Swapping side chains in an antibody against an HxlR-type protein

The target is an HTH hxlR-type domain-containing protein, and the starting design is an antibody Fv. All structures and binding effects described here are computed predictions, with nothing measured at the bench.

Target sequence: MGKARHSRFDCAPGCSVEAAIGLLDGKWKSIILWHLLQEDILRFNELRRRIPNVTQKMLTNQLRELEEDGLILRKVYAQVPPKVEYRLSDLGLTLKPILLALKEWGEDHLDLYGRAKQV

Starting design: VH: QVQLVQSGAEVKKPGASVKVSCKASGYNSSLEAINWMRQAPGQGLEWMGWIDDFEDKTTYADKFQGRVTFTLDTSISTAYMELSRLRSDDTAVYYCARSIGSPYLGILGKWGQGTLVTVSS VL: DVVMTQSPLSLPVTLGQPASISCRSSQSLPRIAIYSYLHWYLQKPGQSPQLLIYLSSMRDWGVPDRFSGSGSGTDFTLKISRVEAEDVGVYYCMQATNGRPTFGQGTKLEIK

The predicted pose of the binder on its target:
Amino acid sequence: MGKARHSRFDCAPGCSVEAAIGLLDGKWKSIILWHLLQEDILRFNELRRRIPNVTQKMLTNQLRELEEDGLILRKVYAQVPPKVEYRLSDLGLTLKPILLALKEWGEDHLDLYGRAKQV
Amino acid sequence: QVQLVQSGAEVKKPGASVKVSCKASGYNSSLEAINWMRQAPGQGLEWMGWIDDFEDKTTYADKFQGRVTFTLDTSISTAYMELSRLRSDDTAVYYCARSIGSPYLGILGKWGQGTLVTVSS
Amino acid sequence: DVVMTQSPLSLPVTLGQPASISCRSSQSLPRIAIYSYLHWYLQKPGQSPQLLIYLSSMRDWGVPDRFSGSGSGTDFTLKISRVEAEDVGVYYCMQATNGRPTFGQGTKLEIK
């Protein structure tokens, strides 16, 4: 998918919220962004090791989408074996307060299985 | 998690050169952009420039252009700053710091412990 | 060059009381969204500087929430809601227009 990966936004109420959630859509995107916030720059295999149960194909696809959406940057070093590094873009860094809020909300209201805690 | 460990203190005569090393170690030892700063005794901080492995770029502050050289040895996760034609007013503590994100943001995350360079006749 | 001016340069504070440090730039700073390219560092006595606040208002990892940053354009503020003994040191603001940082003069915070 090219530079217009997401459909045009419908500007009904909540349009900007829907657009923002769409950038994080996917099983692994928020976790990838979290690790890059923690570590500043990571190689592909370092990310894979930090994210249990992600396959190489899934991680590759999620990283490509994050890059296409402008949230991360990728550098390929022409060497043997090839080195590929990822870091947050300037825009991606601005997600930190949002990811922290999600983390805190989840810790406060969800159990270890991601279900709402019994009140 | 990352630590930046700098080389030890140096005493130099005017006209000499000094080369300070800055080694990244710990959990994530990848080099990003390394910034170099200095702080003269009792004075504030002064930015000298940065070298960025990720973008393959080097930028020197105008004041140091022509006297300072930054290099990287990524095989040992080490950055170097060499300052030539030293003068007594180059006496300072020299710091390295690892950028967060693009060096153009100017966010200086982890700092080394500092290297005192004394230039005296 | 962008000149950064801090005030006050010396800040004696009673333990438990708030503190506020101002930083003014000679020109409007670049930004992404609401986040200006303005950062705050603390240099504790005998130590290297450490990052506190980046992009005008984002706290670094491990920085207590009693520290907050605000401001835009040319006027920026670092606030400490309740000063603790460990907060003693020199506070620097720094801007990064075109990837060429300049620091303020520093504000020495002391417990009186």

Antibody residues are labelled VH or VL and numbered sequentially along each chain.

VH Phe54, in CDR-H2, lies across a stretch of target strands, while nearby VH Glu32, Asp52 and Glu55 form salt bridges with the target's Arg87. CDR-H3 reaches the target's Asp40, Asp90 and Leu93. VL follows the target helix from Asp90 to Leu100, with VL Trp61 settled among the target's Trp34, Leu37, Gln38, Lys96 and Leu100. Each candidate is built on the current lead, initially this design, and compared with it.

1. VH G101A adds a methyl group to a CDR-H3 glycine whose backbone hydrogen-bonds to the target's Arg87. The candidate scores above the start and becomes the current lead. That bond stays, VH Ser102 gains hydrogen bonds to the target's Asp90, and VL Tyr54 meets the target's Leu93. Alanine is less flexible than glycine and may steady the loop.

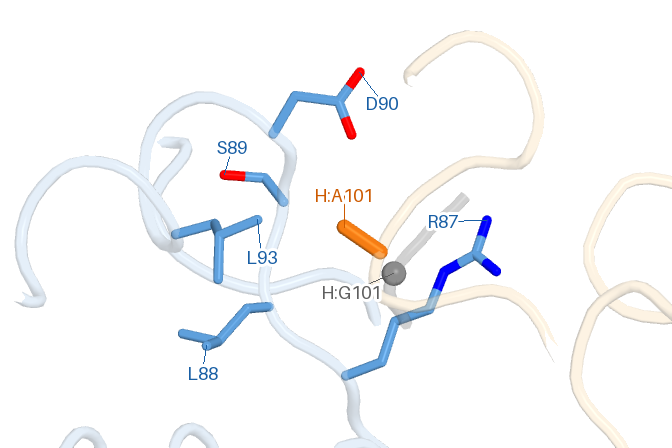
VH G101A, with the old side chain gray, the new one orange, and target residues including Arg87, Asp90 and Leu93 blue. Throughout, dashed lines are the polar contacts of just the one model drawn; some don't hold up in repeat predictions, and the text doesn't count them.

2. VH F54R replaces the ring resting on the target's Ile41, Leu73, Arg74, Lys75 and Arg87. Predicted binding is far worse, and the complex has no reliable modelled arrangement. Arginine probably gives up nonpolar packing while bringing positive charge to an already basic patch.

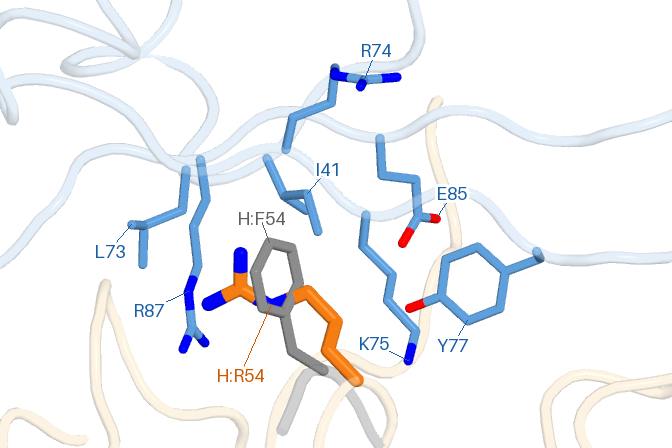
VH F54R laid onto the earlier design's pose, near target Ile41, Leu73, Lys75 and Arg87.

3. VL I32T changes a CDR-L1 isoleucine that leans on the target's Asp90 and Thr94. It scores far below the current lead, with no dependable placement on the target. Threonine keeps the branched shape but is smaller and more polar, so lost nonpolar contact is a plausible cause.

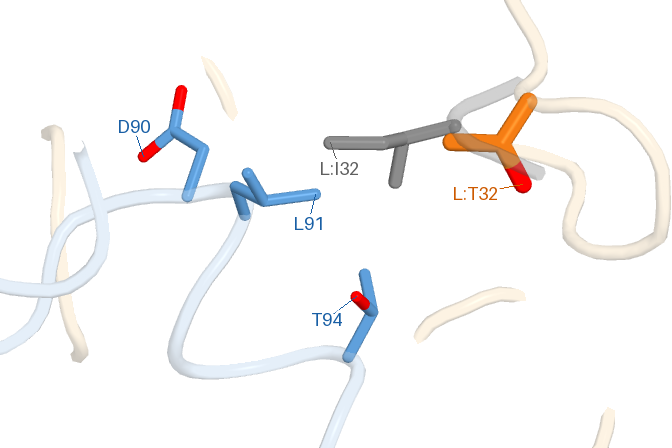
VL I32T beside target Asp90, Leu91 and Thr94.

4. VL L55Y puts an aromatic ring where leucine only grazes the target's Leu93. The candidate is predicted to bind far worse. Its position is too uncertain to read contacts from, though tyrosine may simply lack room there.

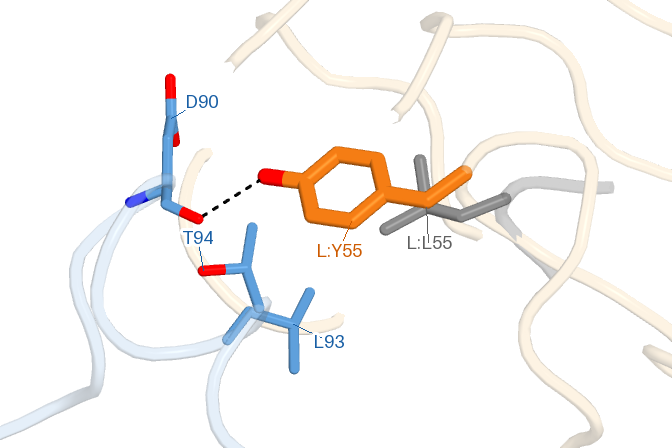
VL L55Y near target Asp90, Leu93 and Thr94.

5. VH A101H + VL M58I alters both chains. The alanine's backbone bonds to the target's Arg87, and the methionine lies against the target's Thr94 and Pro97. The pair scores far below the current lead and yields no trustworthy complex. Histidine's bulk or isoleucine's branching could be responsible, but this candidate cannot separate them.

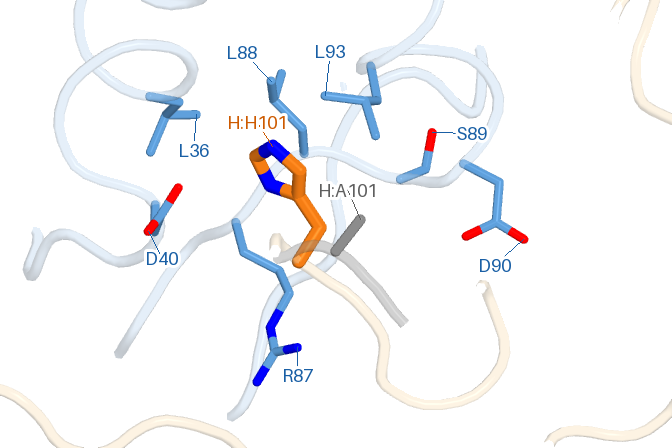
VH A101H among target Asp40, Arg87, Leu88 and Leu93.

6. VH A101M alone lengthens the residue whose backbone bonds to the target's Arg87. Binding is predicted to be far worse, and the antibody finds no convincing placement. Methionine is flexible and nonpolar, which suggests that the trouble is its size.

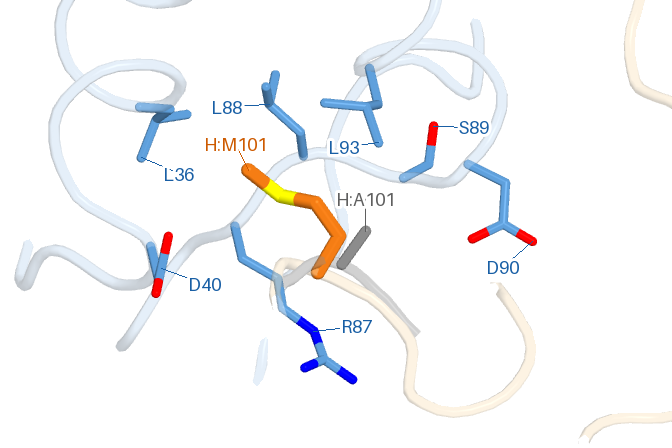
VH A101M with target Leu36, Asp40, Arg87 and Leu93.

7. VH D53W replaces a CDR-H2 aspartate that touches and hydrogen-bonds to the target's Tyr77. This candidate scores far below the current lead, and its contacts cannot be assigned reliably. Aromatic rings can stack, but tryptophan may be too large for this spot.

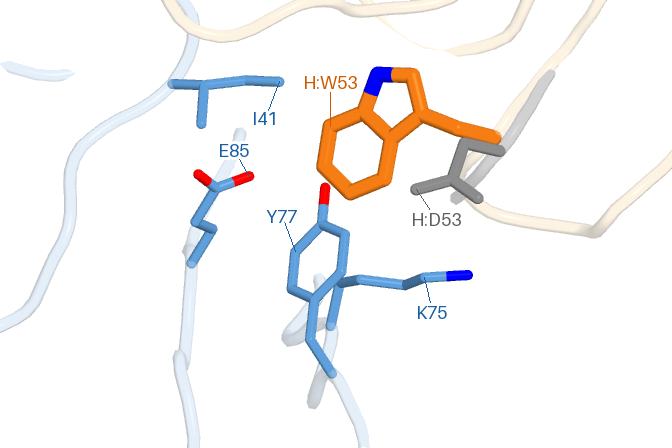
VH D53W near target Lys75, Tyr77 and Glu85.

8. VL I32N puts an amide in place of the isoleucine against the target's Asp90 and Thr94. It is predicted to bind far worse, with no clear binding geometry. Two polar replacements now fare alike, supporting the idea that this contact needs a hydrophobic side chain.

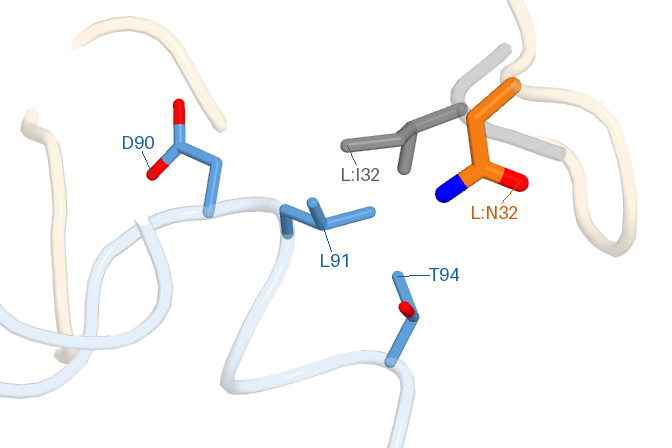
VL I32N laid onto the earlier design's pose, beside target Asp90, Leu91 and Thr94.

9. VL Y35S removes a ring that covers the target's Thr94 and Pro97. The swap scores below the current lead. Serine makes no consistent contact with the target, presumably because it is too short to reach the helix.

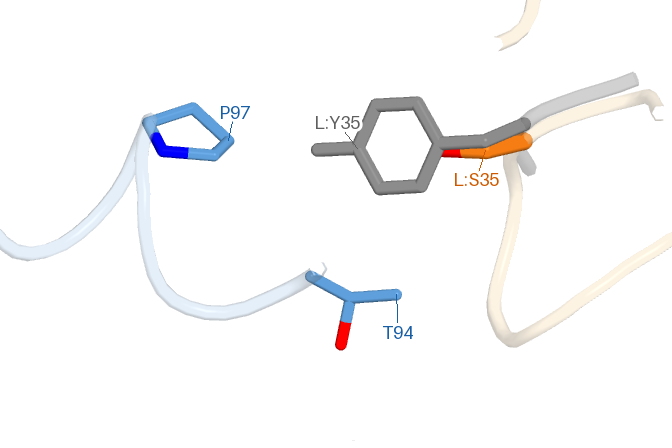
VL Y35S opposite target Thr94 and Pro97.

10. VL M58F exchanges the methionine on the target's Thr94 and Pro97 for phenylalanine. Predicted binding is worse. The ring touches the same residues, so the contacts do not explain the drop.

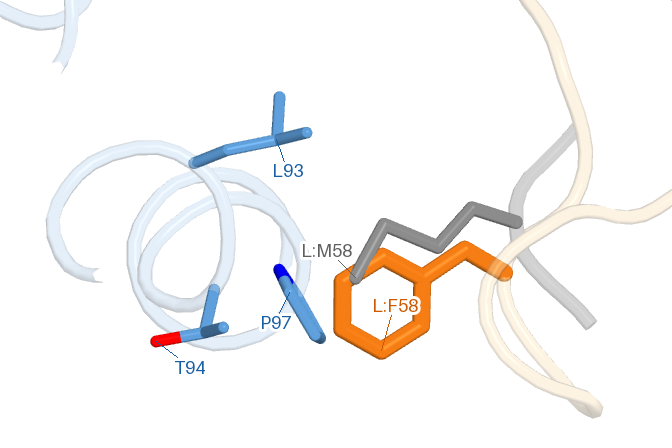
VL M58F alongside target Leu93, Thr94 and Pro97.

11. VH N28T + E32G makes two swaps in CDR-H1. The asparagine hydrogen-bonds to the backbone of the target's Ile41. The glutamate touches that same residue and pairs with the target's Arg87, but also lies near its like-charged Asp40. The candidate scores above the current lead and replaces it. VH Thr28 bonds to the target's Glu46, while VH Gly32 only brushes the target. VH Arg98 trades its salt bridge to the target's Asp40 for a bond to the neighbouring Glu39 backbone. The new bonds or reduced charge repulsion may help, though neither swap can be credited alone.

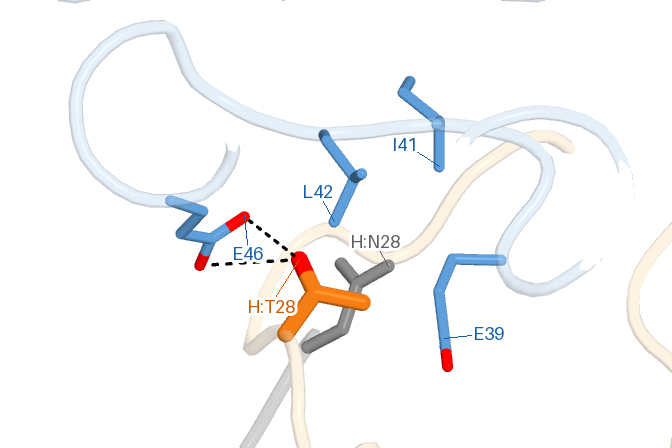
VH N28T near target Glu39, Ile41 and Glu46.

12. VH A101I enlarges an alanine that now touches the target's Leu93 and bonds through its backbone to the target's Asp40. It scores far below the current lead. Isoleucine keeps those contacts and adds the target's Arg87 and Leu88. However, VH Asp52 loses its salt bridge, and VH Phe54 loses contact with the target's Ile41 and Arg74. Although other salt bridges form, the extra bulk seems to unsettle CDR-H2.

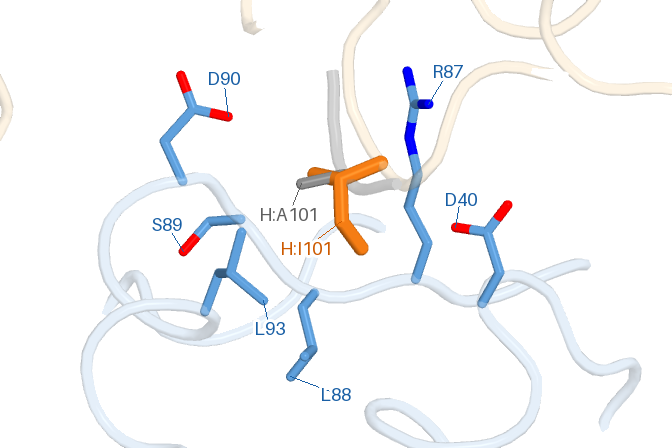
VH A101I among target Asp40, Arg87, Leu88 and Leu93.

13. VH D53P replaces the aspartate that bonds to the target's Tyr77 and, in the current lead, sits near the target's acidic Glu85. This candidate is predicted to bind better and is carried forward. Proline rests against the tyrosine and its backbone bonds to the target's Lys75, while framework residue VH Thr74 gains contacts with the target's Tyr77 and Lys83. A compact, neutral ring plausibly eases repulsion and stiffens the loop without tryptophan's bulk.

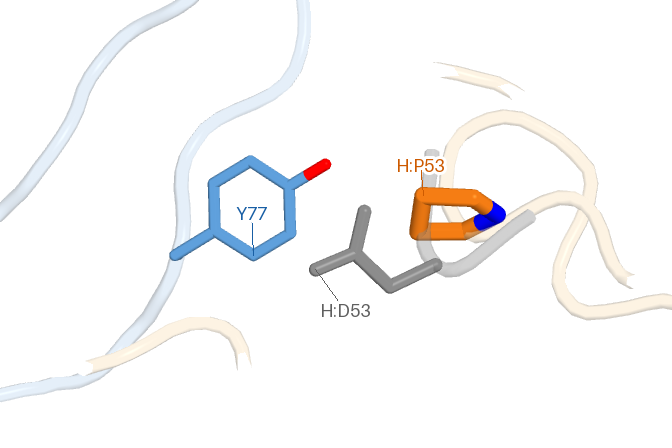
VH D53P beside target Tyr77.

14. VH R98L removes an arginine that bonds to the target's Glu39 backbone, touches its Ile41 and again pairs with its Asp40. The result scores below the current lead. Leucine makes no lasting target contact, and VH Pro53 loses its hold on the target's Lys75 and Tyr77. This acidic patch appears to suit a long, positive side chain.

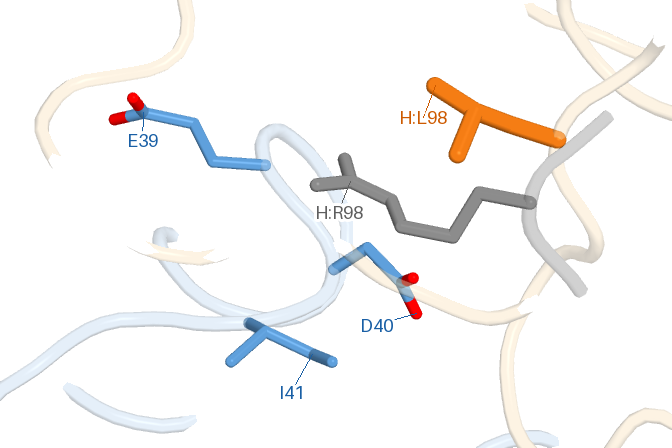
VH R98L facing target Glu39, Asp40 and Ile41.

15. VH A101D introduces a charge where alanine touches the target's Leu93. It is predicted to bind far worse. Aspartate makes hydrogen bonds with the target's Arg87 and Leu88, yet VH Pro53, Phe54 and Thr74 each give up contact along the target's strands. As with isoleucine, a larger residue seems to gain local contacts at the expense of the wider fit.

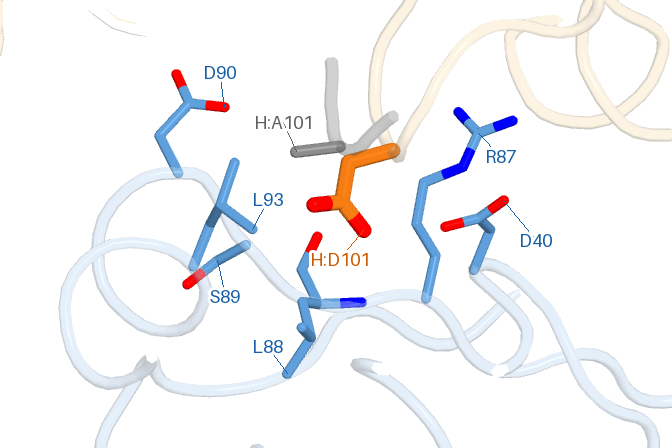
VH A101D near target Arg87, Leu88, Asp90 and Leu93.

16. VH P53Y + I100R changes the proline that contacts the target's Lys75 and Tyr77, and the isoleucine on its Leu93. Together they score below the current lead. VH Arg100 forms a salt bridge with the target's Asp40, and VH Tyr53 still meets the target's Tyr77. The target's Lys75, however, loses both its bond to the binder backbone and its salt bridge with VH Asp56. The losses may outweigh the new pairing, but either swap could be the cause.

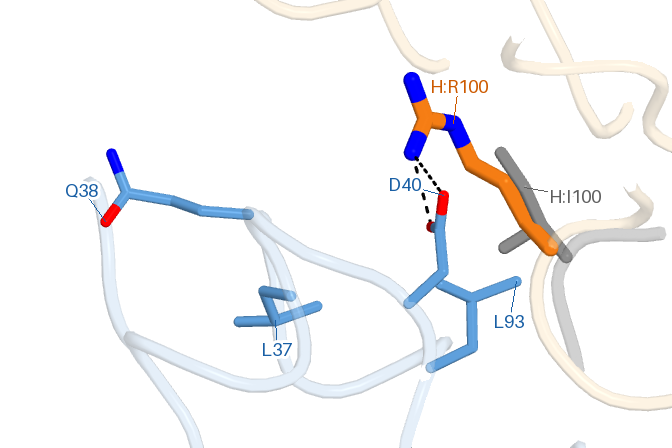
VH I100R with target Leu37, Gln38, Asp40 and Leu93.

The best design overall is candidate 13, which carries VH N28T + E32G + D53P + G101A and an unchanged VL. It scores far above the start, and its interface is predicted with confidence.

Final design: VH: QVQLVQSGAEVKKPGASVKVSCKASGYTSSLGAINWMRQAPGQGLEWMGWIDPFEDKTTYADKFQGRVTFTLDTSISTAYMELSRLRSDDTAVYYCARSIASPYLGILGKWGQGTLVTVSS VL: DVVMTQSPLSLPVTLGQPASISCRSSQSLPRIAIYSYLHWYLQKPGQSPQLLIYLSSMRDWGVPDRFSGSGSGTDFTLKISRVEAEDVGVYYCMQATNGRPTFGQGTKLEIK

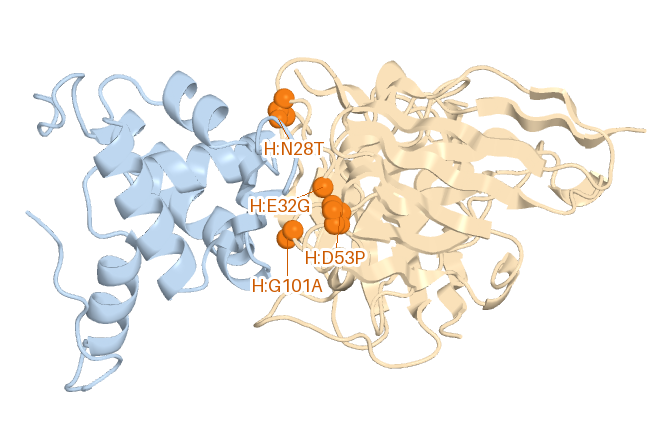
The whole final complex, with the target pale blue, the binder pale orange, and side chains that differ from the start as orange spheres.

Along the target's strands, the predictions favor phenylalanine at VH 54, flanked by VH Asp52 and Asp56 pairing with the target's Arg87 and Lys75. Compact, neutral proline suits VH 53. Around the target's Asp40 and Ile41, they favor arginine at VH 98, along with VH Thr28 and Gly32, which are only assessed together. Alanine fits best at VH 101, ahead of glycine and every larger residue tried.

Along the target's helix, the predictions favor keeping the nonpolar and aromatic surfaces of VL Ile32, Tyr35, Leu55 and Met58. VL Trp61 also makes broad modelled contact, though no swap probes it.

The changes they disfavor are positive charge at VH 54, bulk at VH 101, tryptophan at VH 53, leucine at VH 98, polar residues at VL 32, a short side chain at VL 35, and aromatic rings at VL 55 or 58. Extra contacts at one position seem to be worth little if the neighbouring loops lose their fit.